Designing an antibody Fv against an Acinetobacter Sel1 repeat protein

The binder covers a largely helical surface of this Acinetobacter Sel1 repeat protein, where acidic side chains lie among aromatic and aliphatic ones. All structures and outcomes here come from computation rather than experiment.

Target: MEIATKCAYEAEEYASEWGYIAQYDLAMTFRNLDIHHRAIYWLIIAARNGDPDAAKDINNLYGIDLKIQ

Starting Fv: VH: QVQLQQSGSELVRPGASVKLSCKASGYTFTSSYMHWVKQRPGQGLEWIGTIRASSGATYYDEKFKNKATLTVDTSSSTAFMQLSSLTSEDSAVYFCTRSPPNLLFSFSFEYWGQGTLVTVSA VL: QAVVTQESALTTSPGETVTLTCRSSTGDLALVHLSNWVQEKPDHFFTGLIGDLLNRAPGVPARFSGSLIGHKAALTITGAQTEDESVYFCALRYKDSTVFGGGTKLTVL

Computed backbone of the complex, before any changes:
Amino acid sequence: MEIATKCAYEAEEYASEWGYIAQYDLAMTFRNLDIHHRAIYWLIIAARNGDPDAAKDINNLYGIDLKIQ
Amino acid sequence: QVQLQQSGSELVRPGASVKLSCKASGYTFTSSYMHWVKQRPGQGLEWIGTIRASSGATYYDEKFKNKATLTVDTSSSTAFMQLSSLTSEDSAVYFCTRSPPNLLFSFSFEYWGQGTLVTVSA
Amino acid sequence: QAVVTQESALTTSPGETVTLTCRSSTGDLALVHLSNWVQEKPDHFFTGLIGDLLNRAPGVPARFSGSLIGHKAALTITGAQTEDESVYFCALRYKDSTVFGGGTKLTVL
Repeated sequence: MEIATKCAYEAEEYASEWGYIAQYDLAMTFRNLDIHHRAIYWLIIAARNGDPDAAKDINNLYGIDLKIQ
Repeated sequence: QVQLQQSGSELVRPGASVKLSCKASGYTFTSSYMHWVKQRPGQGLEWIGTIRASSGATYYDEKFKNKATLTVDTSSSTAFMQLSSLTSEDSAVYFCTRSPPNLLFSFSFEYWGQGTLVTVSA
Repeated sequence: QAVVTQESALTTSPGETVTLTCRSSTGDLALVHLSNWVQEKPDHFFTGLIGDLLNRAPGVPARFSGSLIGHKAALTITGAQTEDESVYFCALRYKDSTVFGGGTKLTVL
């Protein structure tokens, strides 16, 4: 969907300032749009910021074993 | 279809705590957010916080982060809100409302519970 | 803290088109401030009207539409009906939080 894609890319201008709930949601939006490199990027950010679903999903969806320090 | 059944009215004393429940049915509980909203007479709606049912991840409005605690029990598809250290300012109707899955930035307030009246009286 | 402002009251007539607006104290809205619209019927009966990406919730009549007009969120009722007499709240997202407007009382005479 073109509107959802436009919204997702607009959101990236602000999303580094967000908490992990909204960052996870942005990642899932990119995943639903099949824009996986952006989904992975925001999953890593959300997981780093403490999102427990992002930490699980980065491995479950993409096979990435992320170490959170 | 989708139903959110909230617990019954509470009459409580100042300083006490209360735990409100919101039992969900008609959708996959763990794929959605549950929000809690406060309505005092003549004062509109205040968003309290959000819980992601899959993991229990929460976020609270600043005004409520030391007042409300959100939890879920996925085995019973029930969301809970505990309100602590009650004062007369906490007298209100409290609603649960759910966001469907796959929304950009995870919110829509499609379905609402019927509300739970909490009255804090000395 | 952001304040979300709505008209306190509007009056319309059956068959007329009416537009309710929703403004942020933080400035003009963009698509990332994703607005939601909720209807309250008299018995604390709340239903969602407009959700994420300005989509109508399931079962909402087609006369309801959400939009951005002049960088404000707007709810338009095209051909208002007497049953549309209600209080309408908008909600705007600010990062991880949400702020509701004060509500607009719509009277249909």

Numbering is sequential along each chain. Each variant is built on and compared with the baseline, the best design so far.

Heavy-chain Arg52 forms salt bridges with target Asp51 and Asp53, while light-chain Val32 contacts target Glu10, Ala11 and Tyr14. Does Arg52Met+Val32Arg enhance binding?

Prediction: No, it greatly reduces binding. No reliable pose emerges. Methionine cannot form salt bridges and arginine may crowd valine's site, but their effects cannot be separated.

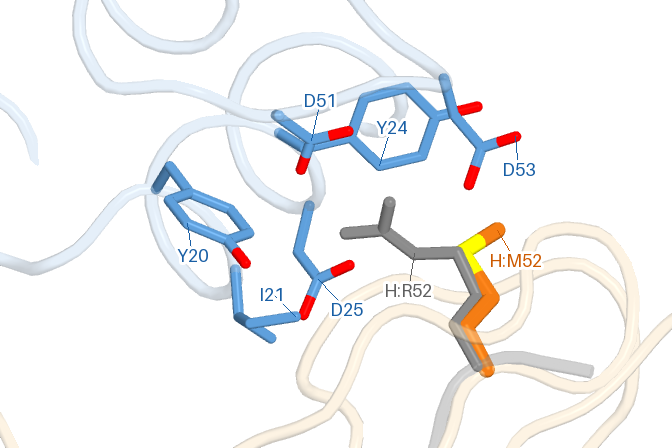
Heavy-chain Arg52Met overlaid on the baseline pose near target Asp51 and Asp53, with the old side chain gray, the new orange and target residues blue. Each close-up shows one of several predicted models, with close polar atoms joined by dashes; the description keeps to bonds found in a majority of the models.

Light-chain Asp96 hydrogen-bonds to the target backbone at Gly19 and Ala22. Is Asp96Tyr a worse binder than the baseline?

Prediction: Yes, it binds worse. Tyrosine only grazes target Glu17. Light-chain Lys95 gains a salt bridge to that glutamate, apparently too little to offset the lost hydrogen bonds.

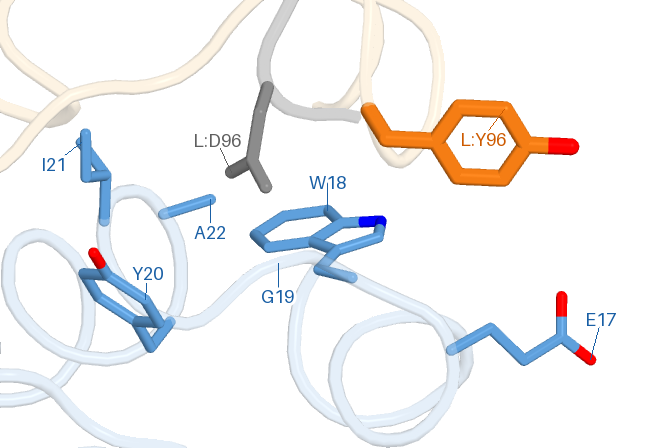
Light-chain Asp96Tyr with target Glu17, Gly19 and Ala22.

Heavy-chain Ser55 hydrogen-bonds to target Asp53, and heavy-chain Leu103 has no stable contact. Which way does Ser55Asn+Leu103Asp shift affinity?

Prediction: Downward; affinity likely drops. Asn55 keeps the bond and touches target Pro52, while Asp103 meets target Thr29. Added negative charge may suit this acidic surface poorly, though neither replacement is tested alone.

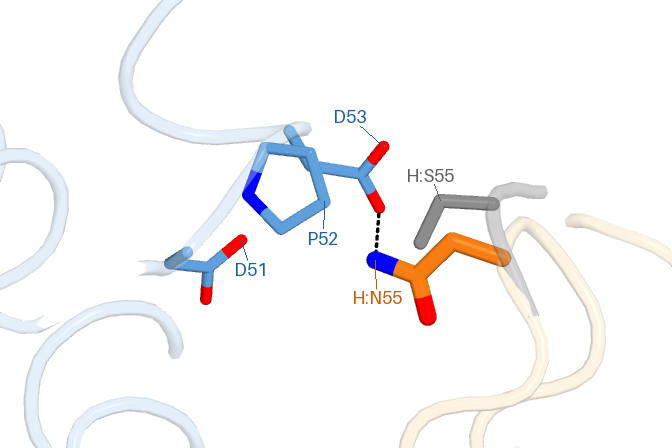
Heavy-chain Ser55Asn with target Asp51, Pro52 and Asp53.

Besides its backbone bonds, light-chain Asp96 rests against target Gly19 and Ile21. What's the binding verdict on Asp96Thr?

Prediction: Unfavorable, with weaker binding. Threonine makes no lasting contact, though light-chain Lys95 again pairs with target Glu17. Since tyrosine also falls short, the site probably needs the hydrogen bonds that aspartate's carboxylate can accept.

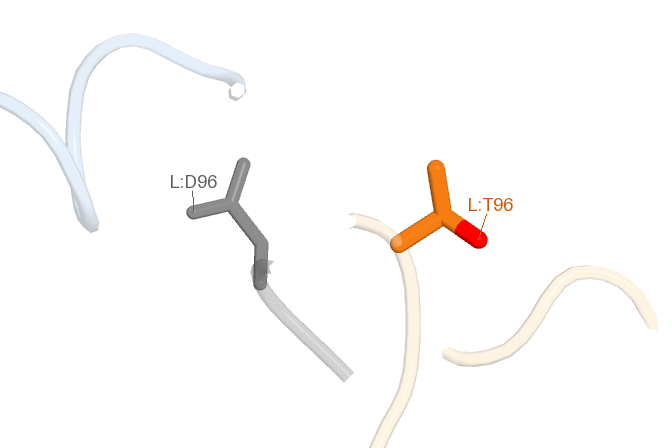
Light-chain Asp96Thr, with the old binder overlaid on the new pose and no target residue near enough to draw.

Light-chain Ala30, in CDR-L1, has no consistent target contact. Does Ala30Leu enhance binding?

Prediction: Yes, it enhances binding. Leucine reaches target Glu10 and Tyr14, probably burying nonpolar surface that alanine is too short to cover. This variant becomes the baseline.

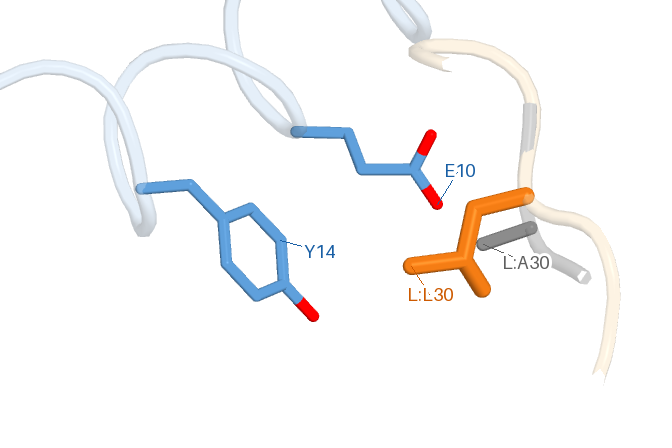
Light-chain Ala30Leu with target Glu10 and Tyr14.

Light-chain Arg93 forms a salt bridge with target Asp25. Does Arg93Ile bind worse than the baseline?

Prediction: Yes, far worse. Isoleucine makes no stable contact, and light-chain Leu31 loses target Ile3 and Lys6. Removing the aspartate's charged partner is the likely cause.

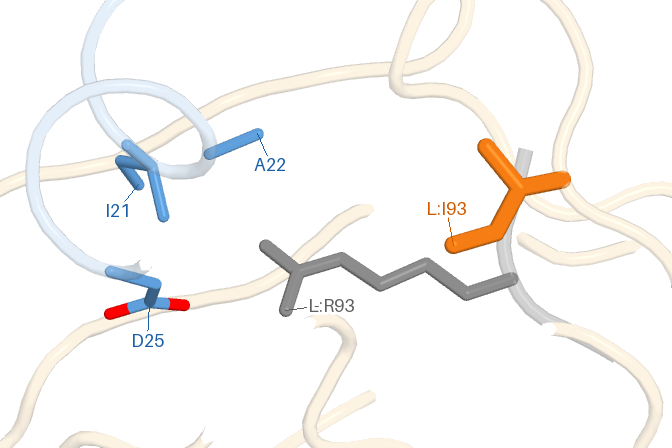
Light-chain Arg93Ile with target Ile21, Ala22 and Asp25.

Light-chain Leu53 lies against target Ala4 and Cys7, while light-chain Arg93 pairs with target Asp25. Which way does Leu53Tyr+Arg93Lys shift affinity?

Prediction: Sharply downward. Tyr53 keeps both contacts, but Lys93 merely brushes target Ala22 and forms no salt bridge. Arginine's reach and branched tip may matter beyond its charge, although tyrosine could share the blame.

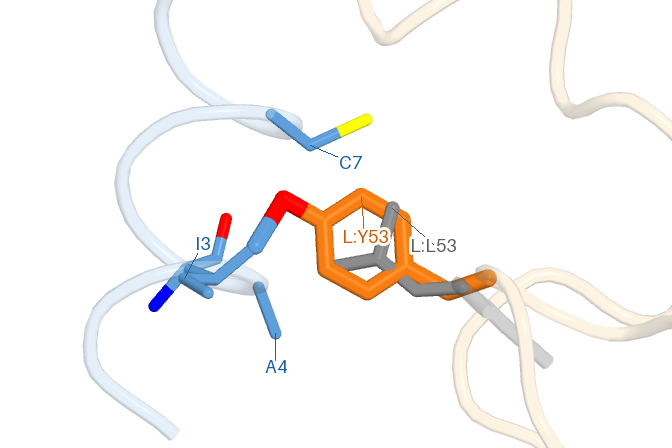
Light-chain Leu53Tyr with target Ile3, Ala4 and Cys7.

Heavy-chain Arg52 bridges target Asp51 and Asp53, and heavy-chain Ser55 contacts target Pro52 and Asp53. What's the verdict on Arg52Tyr+Ser55Asn?

Prediction: Unfavorable, with much weaker binding. The pose is too uncertain to assign contacts. Asn55 kept its hydrogen bond earlier, so suspicion falls mainly on the lost arginine.

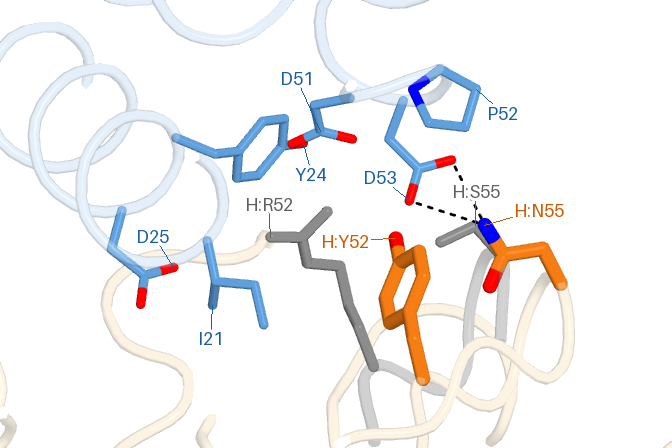
Heavy-chain Arg52Tyr+Ser55Asn with target Tyr24, Asp51, Pro52 and Asp53.

Heavy-chain Asn102 grazes target Asn32, and light-chain Ser97 has no stable contact. Does Asn102Gly+Ser97Met enhance binding?

Prediction: Yes, it enhances binding. The Gly102 backbone hydrogen-bonds to target Asp25, heavy-chain Leu103 gains target Asp25 and Leu26, and heavy-chain Tyr33 gains target Ile21. Met97 stays off the target. Glycine may let CDR-H3 settle closer, but neither replacement is isolated. Both join the baseline.

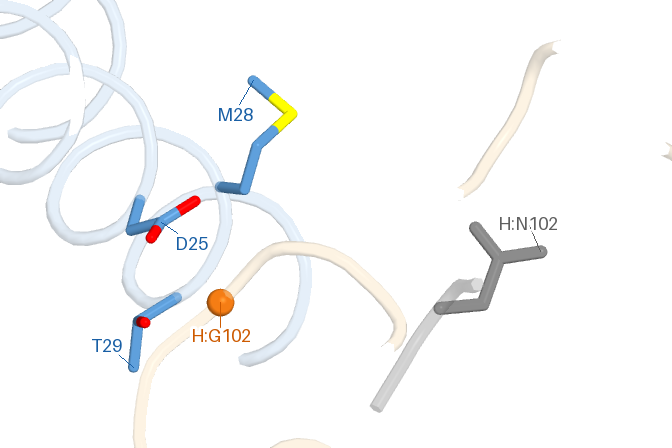
Heavy-chain Asn102Gly near target Asp25, Met28 and Thr29, with the old binder overlaid on the new pose.

Alongside its salt bridges, heavy-chain Arg52 leans on target Tyr24. Is Arg52Pro a worse binder than the baseline?

Prediction: Yes, far worse. Again no dependable pose is found. Proline may distort the loop, but all three replacements tried here remove the positive charge, suggesting that the salt bridges anchor the complex.

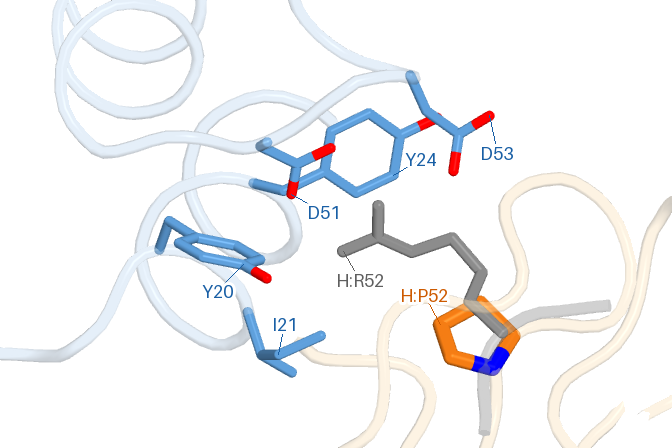
Heavy-chain Arg52Pro overlaid on the baseline pose near target Tyr24, Asp51 and Asp53.

Light-chain Ser35, in CDR-L1, makes no lasting target contact. Which way does Ser35Ala shift affinity?

Prediction: Neither direction; affinity is likely about unchanged. Alanine also stays clear, so the hydroxyl seems dispensable. Heavy-chain Leu103 loses target Asp25 at no evident cost. The baseline keeps serine.

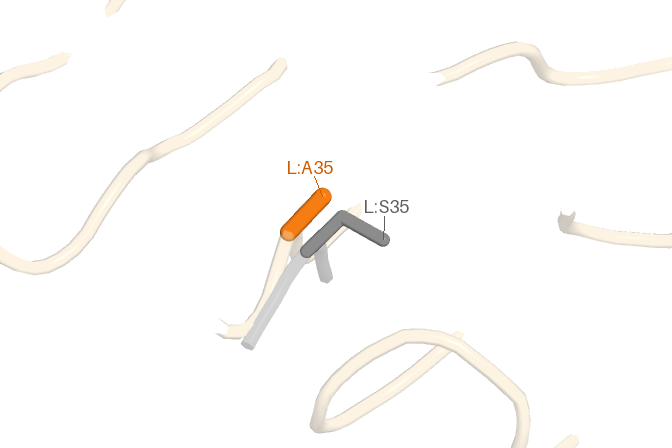
Light-chain Ser35Ala, with no target residue near enough to draw.

Heavy-chain Ser55 hydrogen-bonds to target Asp53, and light-chain Lys95 rests on target Trp18. What's the verdict on Ser55Lys+Lys95Leu?

Prediction: Unfavorable, with weaker binding. Leu95 retains the tryptophan contact, while Lys55 loses the hydrogen bond and approaches target Lys56. Repulsion between these lysines is plausible, though Leu95 may contribute.

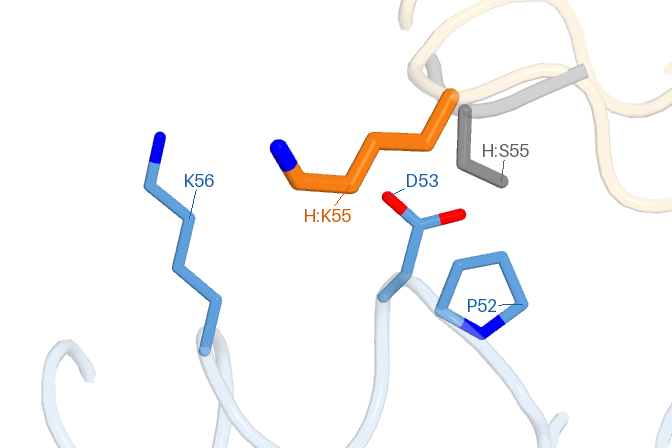
Heavy-chain Ser55Lys with target Pro52, Asp53 and Lys56.

Heavy-chain Tyr33 contacts target Ile21 and hydrogen-bonds to target Asp25. Does Tyr33Asn enhance binding?

Prediction: No, it greatly reduces binding. Asparagine makes no stable contact, and heavy-chain Gly102 and Leu103 also lose target Asp25. Although polar, asparagine is probably too short to replace the ring and its hydroxyl.

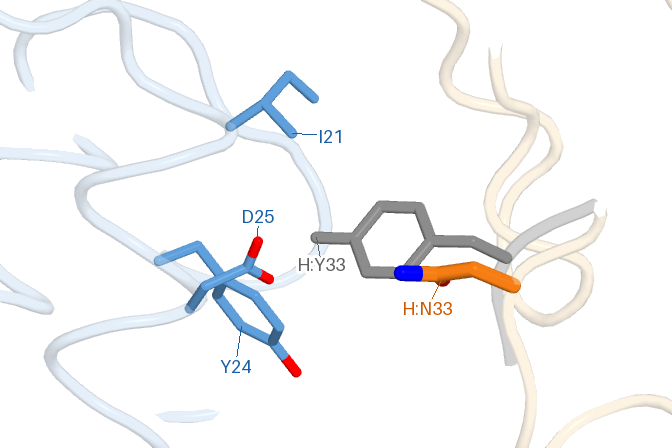
Heavy-chain Tyr33Asn with target Ile21, Tyr24 and Asp25.

Heavy-chain Ala57 skims target Tyr20, Ile21 and Pro52, while the heavy-chain Gly102 backbone bonds to target Asp25. Does Ala57Gly+Gly102Pro bind worse than the baseline?

Prediction: Yes, far worse. Gly57 only brushes target Ile21, Pro102 bonds to target Asn32 instead, and heavy-chain Leu103 loses target Asp25 and Leu26. Proline's rigidity and missing amide hydrogen may unseat the loop, though Gly57 could also matter.

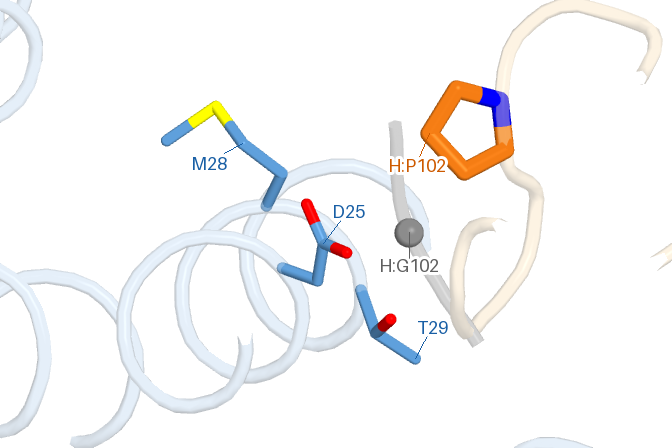
Heavy-chain Gly102Pro with target Asp25, Met28 and Thr29.

Light-chain Leu30 sits against target Glu10 and Tyr14. Which way does Leu30Asn shift affinity?

Prediction: Steeply downward. Asparagine hardly reaches either, and light-chain Leu31 and Val32 lose their backbone hydrogen bonds to target Glu10. Nonpolar bulk here probably helps hold CDR-L1 in place.

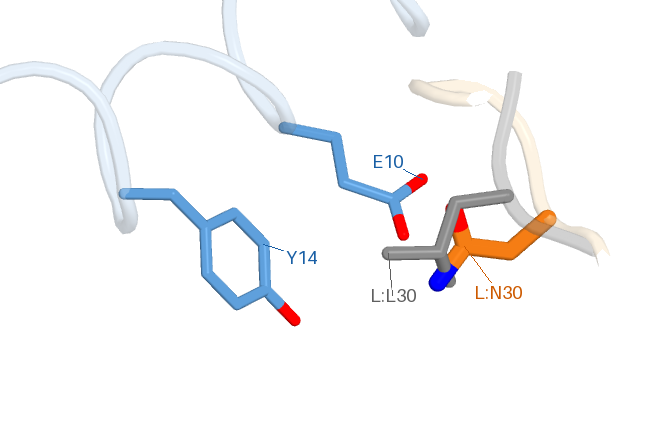
Light-chain Leu30Asn with target Glu10 and Tyr14.

Heavy-chain Pro101 lightly touches target Tyr24, Asp25 and Met28, while light-chain Asn55 has no stable contact. What's the verdict on Pro101Ile+Asn55Ile?

Prediction: Unfavorable, with much weaker binding. Ile101 meets target Met28 and Ile55 stays away, while heavy-chain Leu103 and Leu104 lose some contacts. CDR-H3 may be displaced, but the contacts do not clearly explain so large a drop.

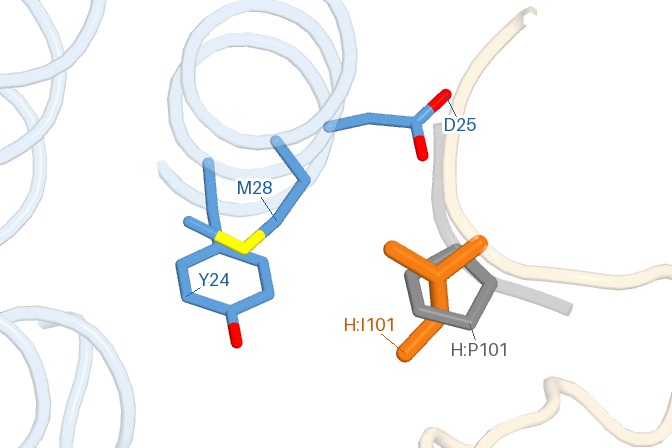
Heavy-chain Pro101Ile with target Tyr24, Asp25 and Met28.

Heavy-chain Leu103 covers target Trp18, Asp25, Leu26 and Thr29, near the lightly engaged heavy-chain Pro101. Does Pro101Val+Leu103Gly enhance binding?

Prediction: No, binding is essentially unaltered. Both new residues only graze the target, and heavy-chain Gly102 switches its bond from target Asp25 to Asn32. Heavy-chain Leu104 takes over target Trp18 and Asp25, which may compensate. The baseline stands.

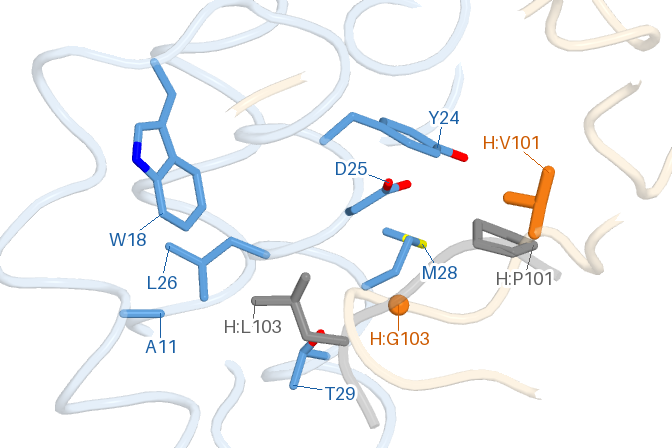
Heavy-chain Pro101Val+Leu103Gly with target Trp18, Tyr24, Asp25, Leu26 and Thr29.

Heavy-chain Ser55 bonds to target Asp53, and light-chain Leu30 contacts target Glu10 and Tyr14. Is Ser55Gly+Leu30Trp a worse binder than the baseline?

Prediction: No, it binds about the same. Gly55 bonds to target Asp53 through its backbone. Trp30 adds target Ala11 and Trp18, while light-chain Leu31 loses target Ile3 and Lys6. Gains and losses may cancel, and the baseline stays.

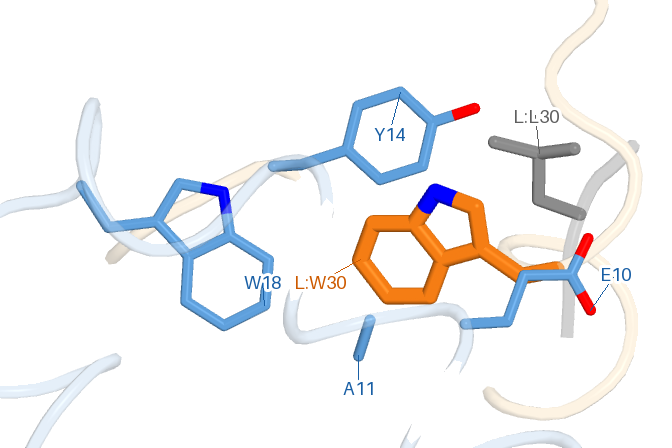
Light-chain Leu30Trp with target Glu10, Ala11, Tyr14 and Trp18.

The best design carries light-chain Ala30Leu+Ser97Met and heavy-chain Asn102Gly. It has a confidently modelled interface and is predicted to bind far better than the starting Fv.

Final Fv: VH: QVQLQQSGSELVRPGASVKLSCKASGYTFTSSYMHWVKQRPGQGLEWIGTIRASSGATYYDEKFKNKATLTVDTSSSTAFMQLSSLTSEDSAVYFCTRSPPGLLFSFSFEYWGQGTLVTVSA VL: QAVVTQESALTTSPGETVTLTCRSSTGDLLLVHLSNWVQEKPDHFFTGLIGDLLNRAPGVPARFSGSLIGHKAALTITGAQTEDESVYFCALRYKDMTVFGGGTKLTVL

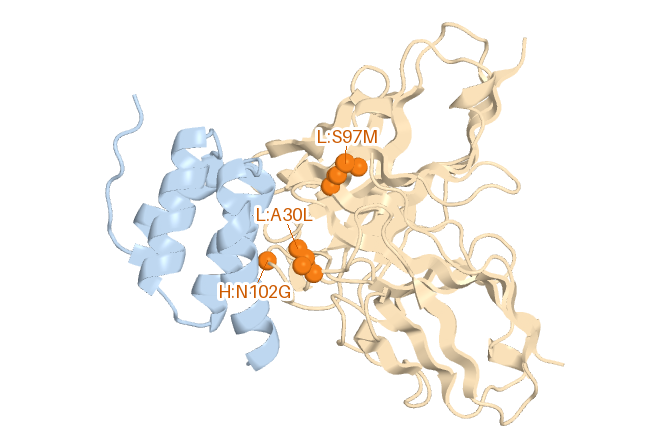
The whole final complex, with the target pale blue, the binder pale orange and side chains that differ from the start as orange spheres.

The predictions favor precise partners for the target's aspartates: heavy-chain Arg52 for Asp51 and Asp53, and light-chain Arg93 with heavy-chain Tyr33 for Asp25. The target backbone around Gly19 and Ala22 suits light-chain Asp96, and target Glu10 and Tyr14 suit a sizeable hydrophobic residue such as leucine at light-chain position 30.

With less certainty, because the evidence comes from paired replacements, they favor glycine at heavy-chain position 102, a small hydrogen-bonding residue at heavy-chain 55, and a CDR-H3 leucine against target Trp18. They disfavor removing either arginine, shortening heavy-chain Tyr33, trading away light-chain Asp96 or making light-chain 30 polar. In the heavy chain, proline at 102, aspartate at 103 and lysine at 55, beside target Lys56, also look best avoided.